# Nanobody design against a putative pre-16S rRNA nuclease

The target is a putative pre-16S rRNA nuclease from Bacillota, or possibly one domain of it: MEKRIIAFDIGDKRVGVAVSDPFNTFALPASTFFRTKNAEEDAEKLAALAREKEAGLIVCGLPFNFDGSESAQTIKTKKFAQLLEARTELPVVFEDERFTTMEAERVLISGGVRRENRKQSIDSIAASYILEGYLNKRNKGANQ

The starting binder is a 112-residue nanobody (VHH): EVQLVESGGGLVQAGGSLRLSCVASGITLEDSPTAWYRQPPGNERDWVATIFIPVTWYADSVKGRFTVSRDNAKNTLYLQMNSLEPEDTATYYCWDFKRDIWGQGTLVTVSS

Folding the sequences together gives this model.
């Protein structure tokens, strides 16, 4: 059985987590990790989660500006991803995430989820859209 | 203890409808993505639909025909299957992501 794929939507205060299904066909929103003031500690805890889920690949969202240029958040994300790669020894790939948080919130609002309940889910759902993007590219390549 | 139990399967003519149920005991479905999978005879298990209320996702092969829903008060996951085709013949399983547990499956046979 293939190893799972874990995705992170890395923010300043929270990290959205998504994991693939056992067959690597669909992205599942998993959890929200609340960051500490210590990035090394955060990376170690997320690495432990990747090991718990038996992941073989990490996907990180990469927040570009709307014009595709790098932002300050892009740089922060790349630096944190380096910590994840070092702690897990897993390959890290990036997916464009410019709109995933807005899409996650839009879906929850259209479904009638109250504002207070959206905070519990929005990060993990945004992470699932990042992972879905990766899986779609991977699986379409295999379908040729 | 902890288990998922599917029901509602059976024999149905092409074009017909069935509603599958998955009752959870020993766990609460409310806080987890939950999903339906199916295993056609002689084939691997395929993803069908996922719900993490209110968000739903569907495999392309079932979009517009199947609806996944969940009743948190009854701790039950549902799959409404309409416009059934012979290709929908499979054992249908429910799955809870958070606990990584499966039901025993319920057989759906669609005859032409």
């Amino acid at each position: 059985m293939e190893k799972r794929i874990i995705a992170f939507d890395i923010g300043d205060k929270r990290v959205g987590v998504a994991v693939s299904d056992p067959f690597n066909t669909f992205a599942l929103p998993a959890s929200t990790f609340f960051r500490t003031k210590n990035a090394e500690e955060d990376a170690e805890k997320l690495a432990a989660l990747a090991r718990e889920k038996e992941a073989g690949l990490i996907v990180c969202g990469l927040p570009f500006n709307f014009d595709g240029s790098e932002s300050a958040q892009t740089i922060k994300t790349k630096k944190f991803a380096q910590l994840l790669e070092a702690r897990t020894e897993l390959p890290v790939v990036f997916e464009d995430e410019r709109f995933t948080t807005m899409e996650a919130e839009r879906v929850l609002i259209s479904g009638g989820v109250r504002r207070e309940n959206r905070k519990q889910s929005i990060d993990s759902i945004a992470a699932s859209y990042i992972l879905e993007g990766y899986l779609n590219k991977r699986n379409k390549g295999a379908n040729q | 203890e902890v288990q998922l139990v599917e029901s509602g399967g059976g024999l149905v003519q092409a074009g017909g409808s069935l509603r599958l149920s998955c009752v959870a005991s020993g766990i609460t479905l409310e806080d987890s993505p939950t999903a339906w999978y199916r295993q056609p005879p002689g084939n691997e298990r395929d993803w069908v639909a996922t719900i993490f209320i209110p968000v739903t996702w569907y495999a392309d092969s079932v979009k517009g025909r199947f609806t996944v829903s969940r009743d948190n008060a009854k701790n039950t996951l549902y799959l409404q299957m309409n416009s059934l085709e012979p290709e929908d013949t499979a054992t249908y399983y429910c799955w809870d992501f958070k606990r990584d547990i499966w039901g025993q499956g319920t057989l759906v046979t669609v005859s032409s």

Numbering is sequential along each chain and follows no antibody scheme. All structures and outcomes here come from computation, and none has been measured.

The site has two neighboring patches. One comprises target loop residues D21, P22, F23, T25 and F26, leading into a strand at L28 and P29. The other is largely helical and includes target V107, L108, G111, V113, S121, I125 and Y129.

At the start, binder framework residues Y37, R45, W47 and W102 surround the target loop, while all three CDRs meet the strand and the tip of CDR2 reaches the helical patch. Each design is made from the best one so far, called the template, and compared with it.

## Around the target loop and strand

The first design changes T to V at position 50, where the CDR2 threonine rests against target F26. The variant is predicted to be better able to bind, and it becomes the template. Valine keeps the F26 contact, although binder P54 loses target L108. Replacing a hydroxyl with a methyl of similar size probably suits the nonpolar ring.

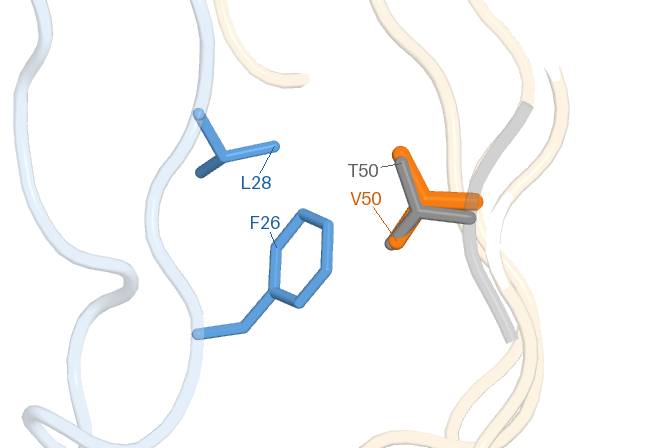
T to V at position 50 beside target F26 and L28, with the old side chain in gray, the new one in orange and target residues in blue. Here and below, any dashes link polar atoms that lie close in one sampled model; the description keeps to bonds found in a majority of the models.

V to I at position 50 adds a carbon to that same contact with target F26. The computed effect on binding is detrimental, so valine stays. Isoleucine reaches target L28 as well as F26, which suggests that the added bulk costs more than the added contact returns.

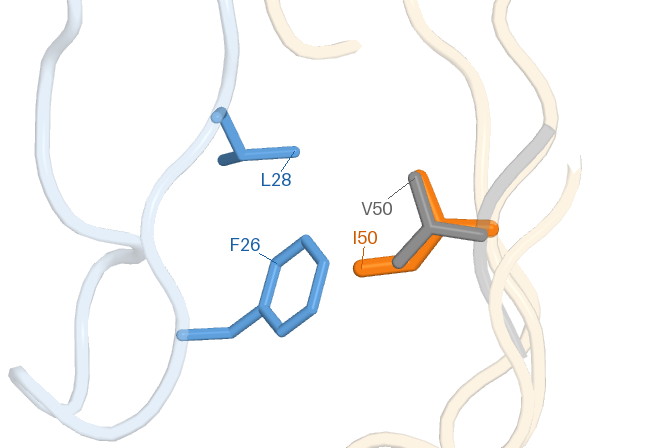
V to I at position 50, with target F26 and L28.

W to L at position 95 replaces a CDR3 tryptophan lying against target P22 and L28. The predicted verdict is an impaired binder. Leucine only grazes P22 and leaves L28, and nearby contacts rearrange. The broad indole ring seems to bridge loop and strand in a way that leucine cannot.

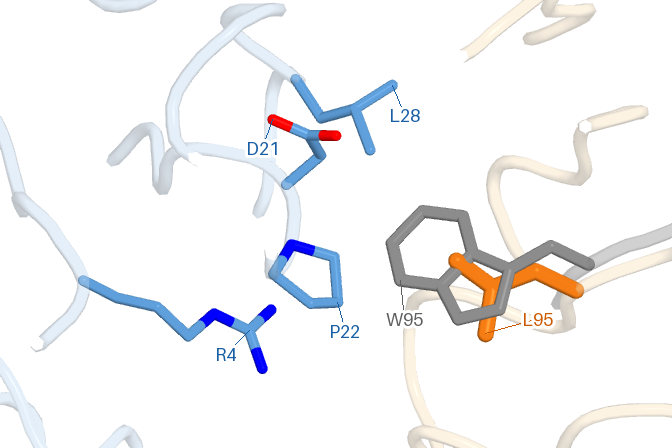
W to L at position 95, with target D21, P22 and L28.

F to Q at position 52 removes the CDR2 ring that sits on target P29. The edit is expected to yield a far looser binder. The complex cannot be modelled reliably, so the new contacts are unknown, but a flexible polar amide is plausibly a poor substitute for a ring against proline.

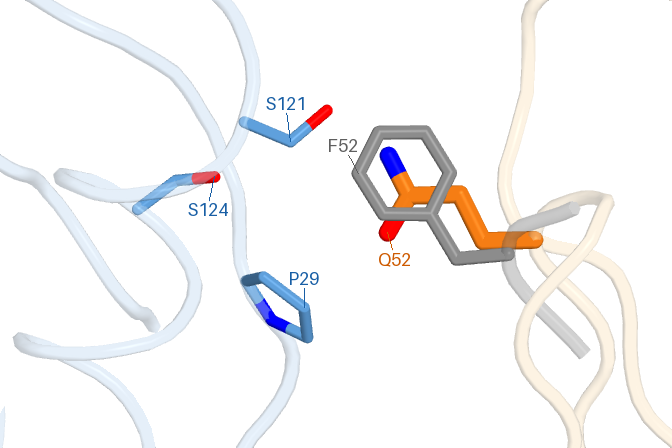
F to Q at position 52, with target P29, S121 and S124.

F to Y at position 97 adds a hydroxyl to the CDR3 ring that touches target V19, L28 and A30. This variant is predicted to be less able to bind. Tyrosine keeps L28 and A30 but trades V19 for target K53, perhaps because the hydroxyl shifts the ring out of its nonpolar seat.

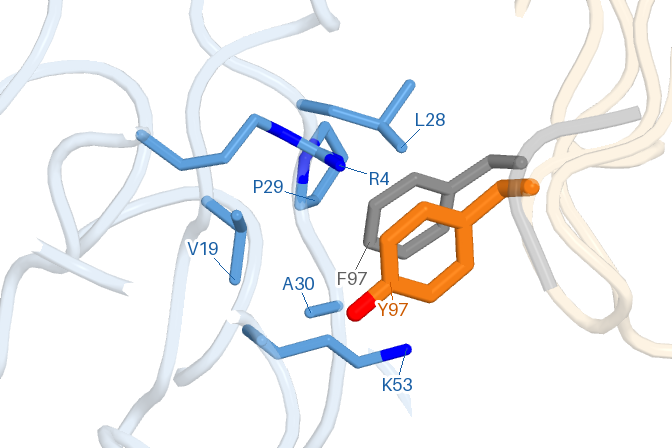
F to Y at position 97, with target V19, L28, A30 and K53.

## The CDR2 tip and the strand contacts

P to N at position 54 alters the CDR2 tip, where proline meets target G111 and V113. The modelled effect on binding is favorable, and N54 joins V50 in the template. Asparagine touches only G111. Elsewhere, binder D46 gains a hydrogen bond to target T25 and binder W57 leaves target P29. The local contacts do not explain the gain, but removing proline's backbone constraint may let the binder settle differently.

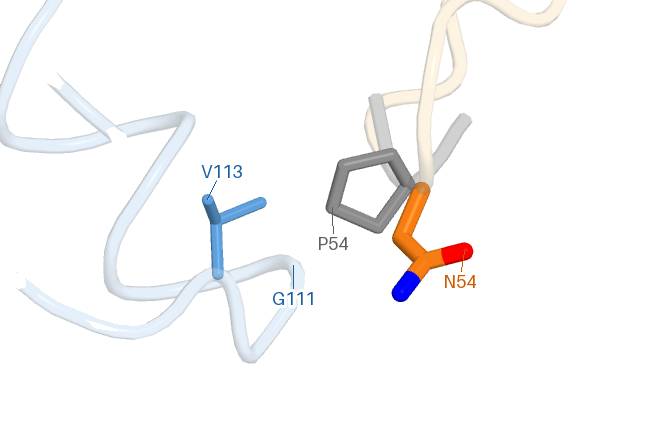
P to N at position 54, with target G111 and V113.

F to V at position 97 shrinks the side chain spanning target V19, L28 and A30. The prediction is a severely impaired binder, and F97 stays. Valine reaches only L28, and binder W47 loses target T25. New contacts from binder V50 and W102 apparently cannot make up for the missing ring in this template.

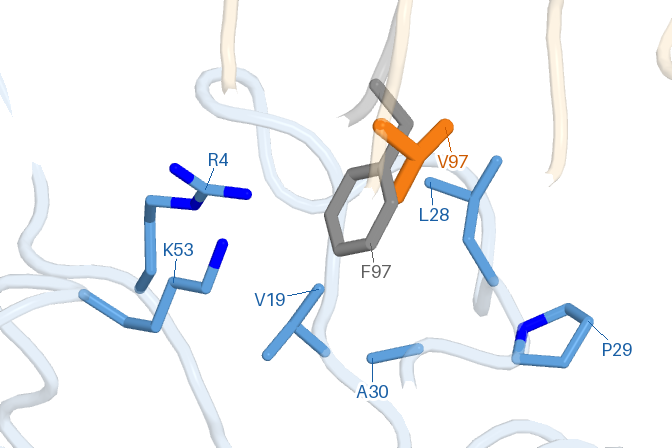
F to V at position 97, with target V19, L28 and A30.

P to W at position 33 replaces the CDR1 proline that rests on target P29. This is computed to yield a much looser binder. No dependable binding arrangement emerges, possibly because tryptophan is too large for the space beside the strand.

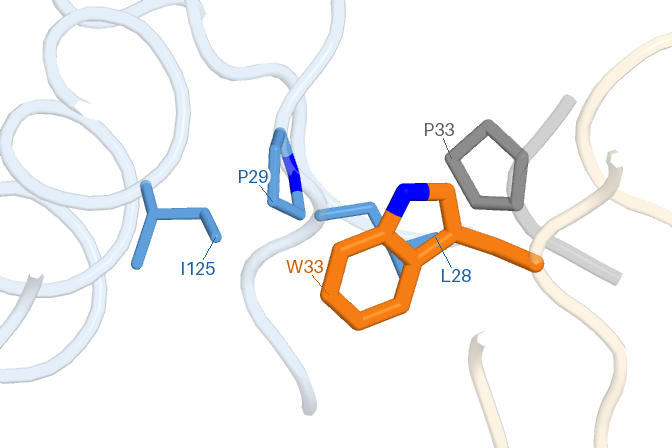
P to W at position 33, with target L28, P29 and I125.

T to L at position 34 changes a CDR1 residue with no lasting target contact. The variant is expected to be about as able to bind as the template, and it is not carried forward. Leucine makes no lasting contact either, which likely explains the indifference.

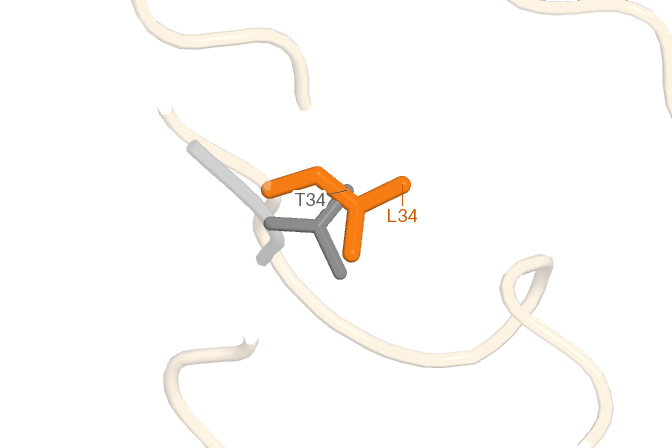
T to L at position 34, with no target residue near enough to draw.

P to L at position 33 puts a branched aliphatic chain where proline touches target P29. The predicted effect on binding is about neutral, so the template keeps proline. Leucine covers both target L28 and P29, and binder D46 settles against target T25. There appears to be room for leucine, though the extra contact brings no clear benefit alone.

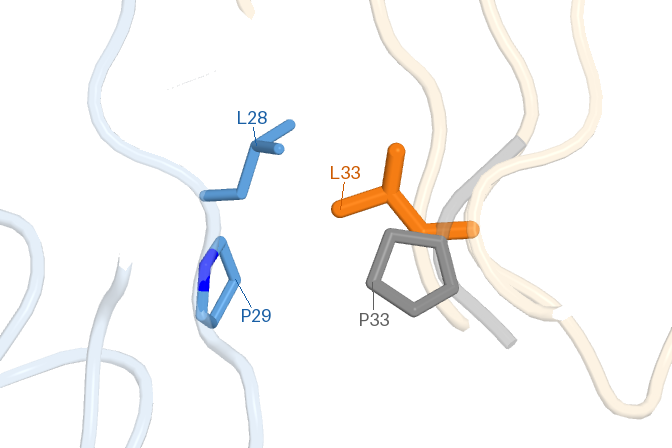
P to L at position 33, with target L28 and P29.

## CDR2 between the strand and the helices

V to Y at position 50 puts a large ring where valine meets target F26. The computed verdict is an impaired binder. Tyrosine touches target F26, L28 and P29 and hydrogen bonds to the backbone of A27. However, binder D46 loses its hydrogen bond to target T25, binder W47 leaves T25, and binder F52 leaves target I125. As with isoleucine, extra bulk seems to fit poorly, here at the expense of neighboring contacts.

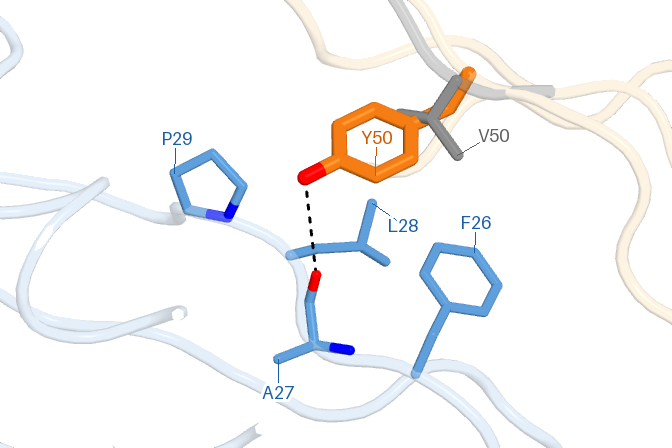
V to Y at position 50, with target F26, A27, L28 and P29.

The next design combines V to Y at position 50, F to Y at position 52, I to L at position 53 and N to G at position 54. In the template, V50 touches target F26, F52 touches target P29 and I125, I53 grazes target V113 and S121, and N54 meets target G111. Together the edits are predicted to yield a looser binder, and none is kept.

Y50 again spreads along the strand, Y52 holds only target P29, and L53 and G54 make glancing contacts. The D46 hydrogen bond and W47 contact with target T25 disappear, and binder W57 leaves target F26. This resembles the effect of Y50 alone, but the other edits may share the cost.

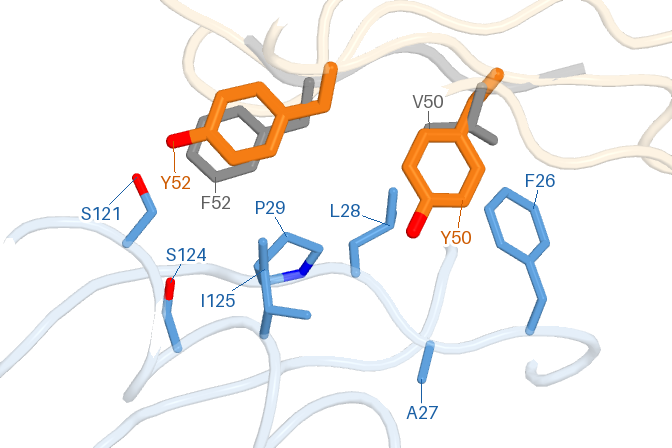
V to Y at position 50 and F to Y at position 52, with target F26, L28, P29 and I125.

V to E at position 55 introduces a charge where valine lies against target V107 and L108. The variant is predicted to be far less able to bind. Its placement on the target is too uncertain to assign contacts, but burying a carboxylate against these hydrocarbon side chains would probably be costly.

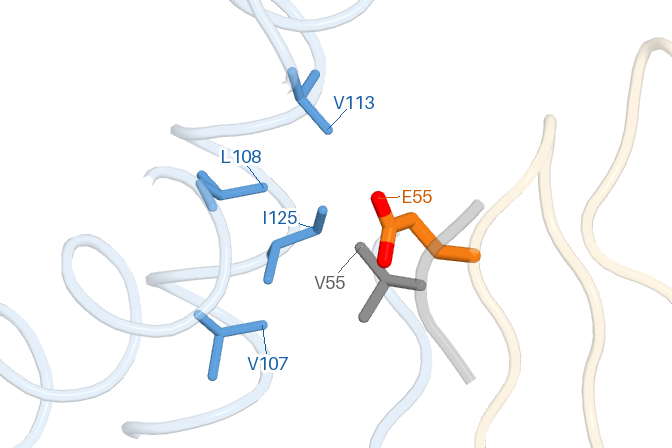
V to E at position 55, with target V107, L108, V113 and I125.

F to L at position 52 swaps the ring bridging target P29 and I125 for a smaller nonpolar group. The modelled effect on binding is strongly detrimental. Leucine keeps only P29, and binder P33 loses that residue, although binder W57 gains contacts with P29 and I125. Taken with the glutamine result, this suggests that the position needs a ring's shape and reach as well as hydrophobicity.

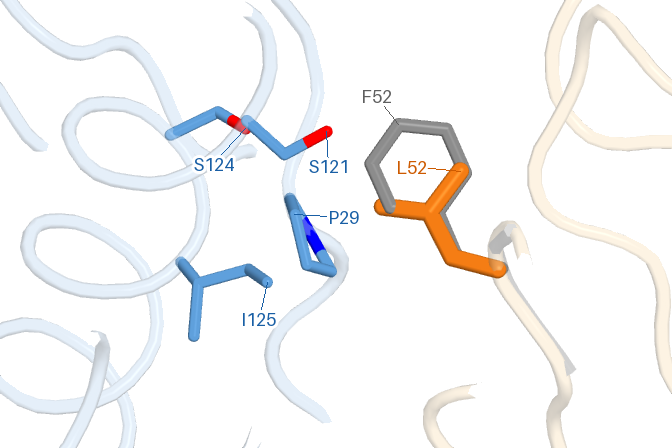
F to L at position 52, with target P29, S121 and I125.

N to Y at position 54 enlarges the residue lying against target G111. The prediction is an impaired binder. Tyrosine meets target V113 instead, while binder W47 loses target T25 and binder W57 loses a hydrogen bond to target Y129. A bulky tip, like a rigid one, may hinder the seating of the rest of the binder.

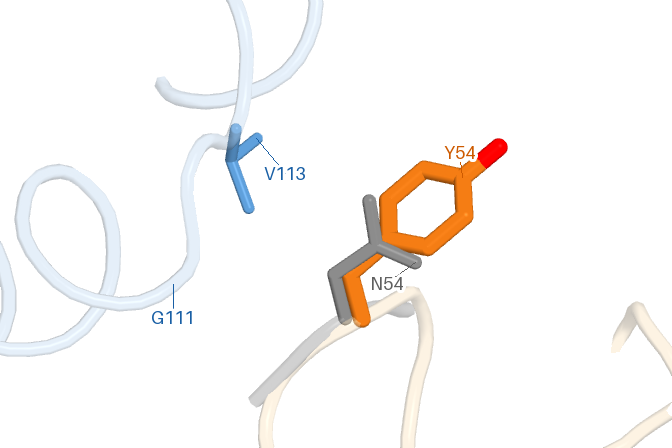
N to Y at position 54, with target G111 and V113.

## The CDRs across both patches

F to H at position 97 places a smaller, polar ring where phenylalanine touches target V19, L28 and A30. The edit is expected to yield a far looser binder. Like valine, histidine holds only L28, and binder W47 again loses target T25. With the surrounding residues unchanged, phenylalanine seems to offer the most suitable mix of size and nonpolar surface.

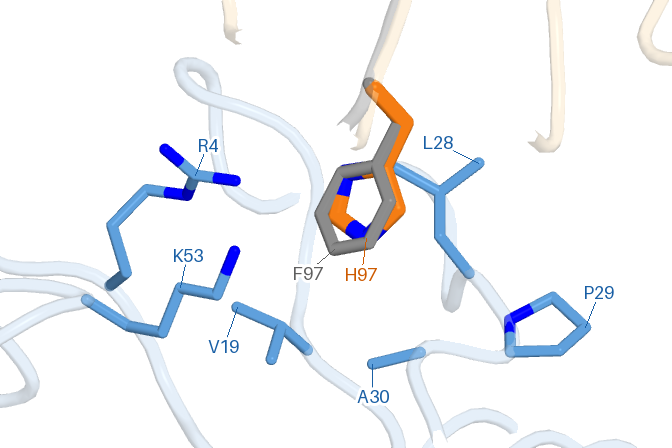
F to H at position 97, with target V19, L28 and A30.

I to L at position 53 moves the branch point of a side chain that only brushes target V113 and S121. The variant is predicted to be less able to bind. Leucine brushes the same residues, but binder F52 loses target I125 and binder N54 loses target G111. Isoleucine's branching near the backbone may help hold its CDR2 neighbors in place.

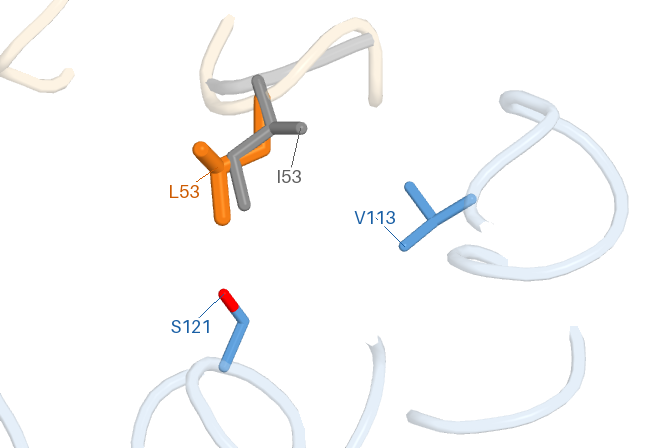
I to L at position 53, with target V113 and S121.

Another design combines P to L at position 33, F to Y at position 52, N to G at position 54 and F to V at position 97. Beforehand, P33 touches target P29, F52 bridges target P29 and I125, N54 meets target G111, and F97 spans target V19, L28 and A30. The computed effect on binding is favorable, and all four edits enter the template.

L33 covers target L28 and P29, and Y52 adds target S121 to the old ring's contacts. G54 just skims target G111, and V97 holds only target L28. Binder I53 now lies against target L108 and V113, and binder D46 against target T25. Alone, L33 is about neutral and V97 strongly unfavorable, so the edits may depend on one another. Perhaps L33 helps cover the strand while glycine lets CDR2 approach the helices, but no single edit can be credited.

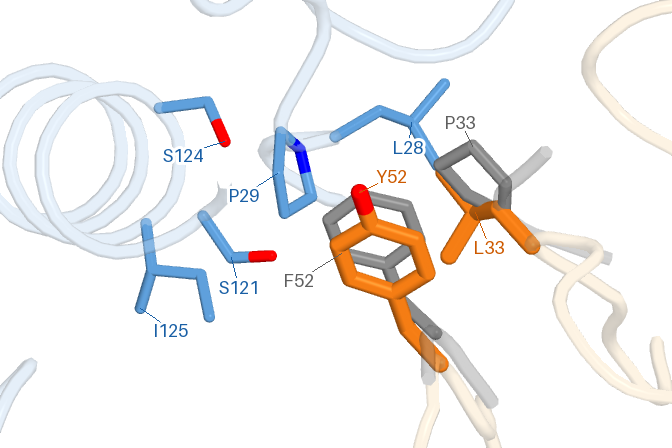
F to Y at position 52 and P to L at position 33, with target L28, P29, S121 and I125.

## The whole interface

The best design carries L33, V50, Y52, G54 and V97, and is predicted to bind far better than the start, with a confidently modelled interface: EVQLVESGGGLVQAGGSLRLSCVASGITLEDSLTAWYRQPPGNERDWVAVIYIGVTWYADSVKGRFTVSRDNAKNTLYLQMNSLEPEDTATYYCWDVKRDIWGQGTLVTVSS

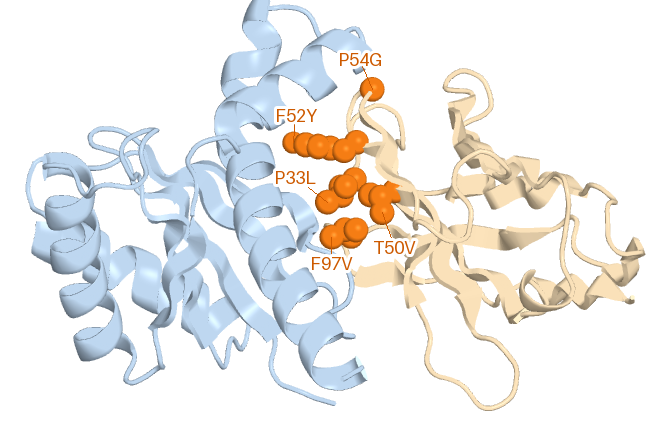
The final complex, with the target in pale blue, the binder in pale orange and side chains that differ from the start as orange spheres.

The predictions favor a largely nonpolar binder surface spanning both patches. Binder Y37, R45 and W102 surround target F23, while binder W47, V50 and W57 surround target F26. Hydrogen bonds join binder Y37, D46 and W57 to target D21, T25 and Y129, respectively. Of these binder positions only 50 is varied, so the others' importance is inferred from contacts.

Along the target loop and strand, the predictions favor compact valine at binder position 50, tryptophan at 95, and proline or leucine at 33. Position 97 prefers phenylalanine when edited alone, and valine succeeds only alongside L33, Y52 and G54. Toward the helices, they favor an aromatic ring at 52, isoleucine at 53, a small residue other than proline at 54 and nonpolar valine at 55. They argue against added bulk at 50 or 54, tryptophan at 33, a negative charge at 55, and removing the ring at 52 or 95.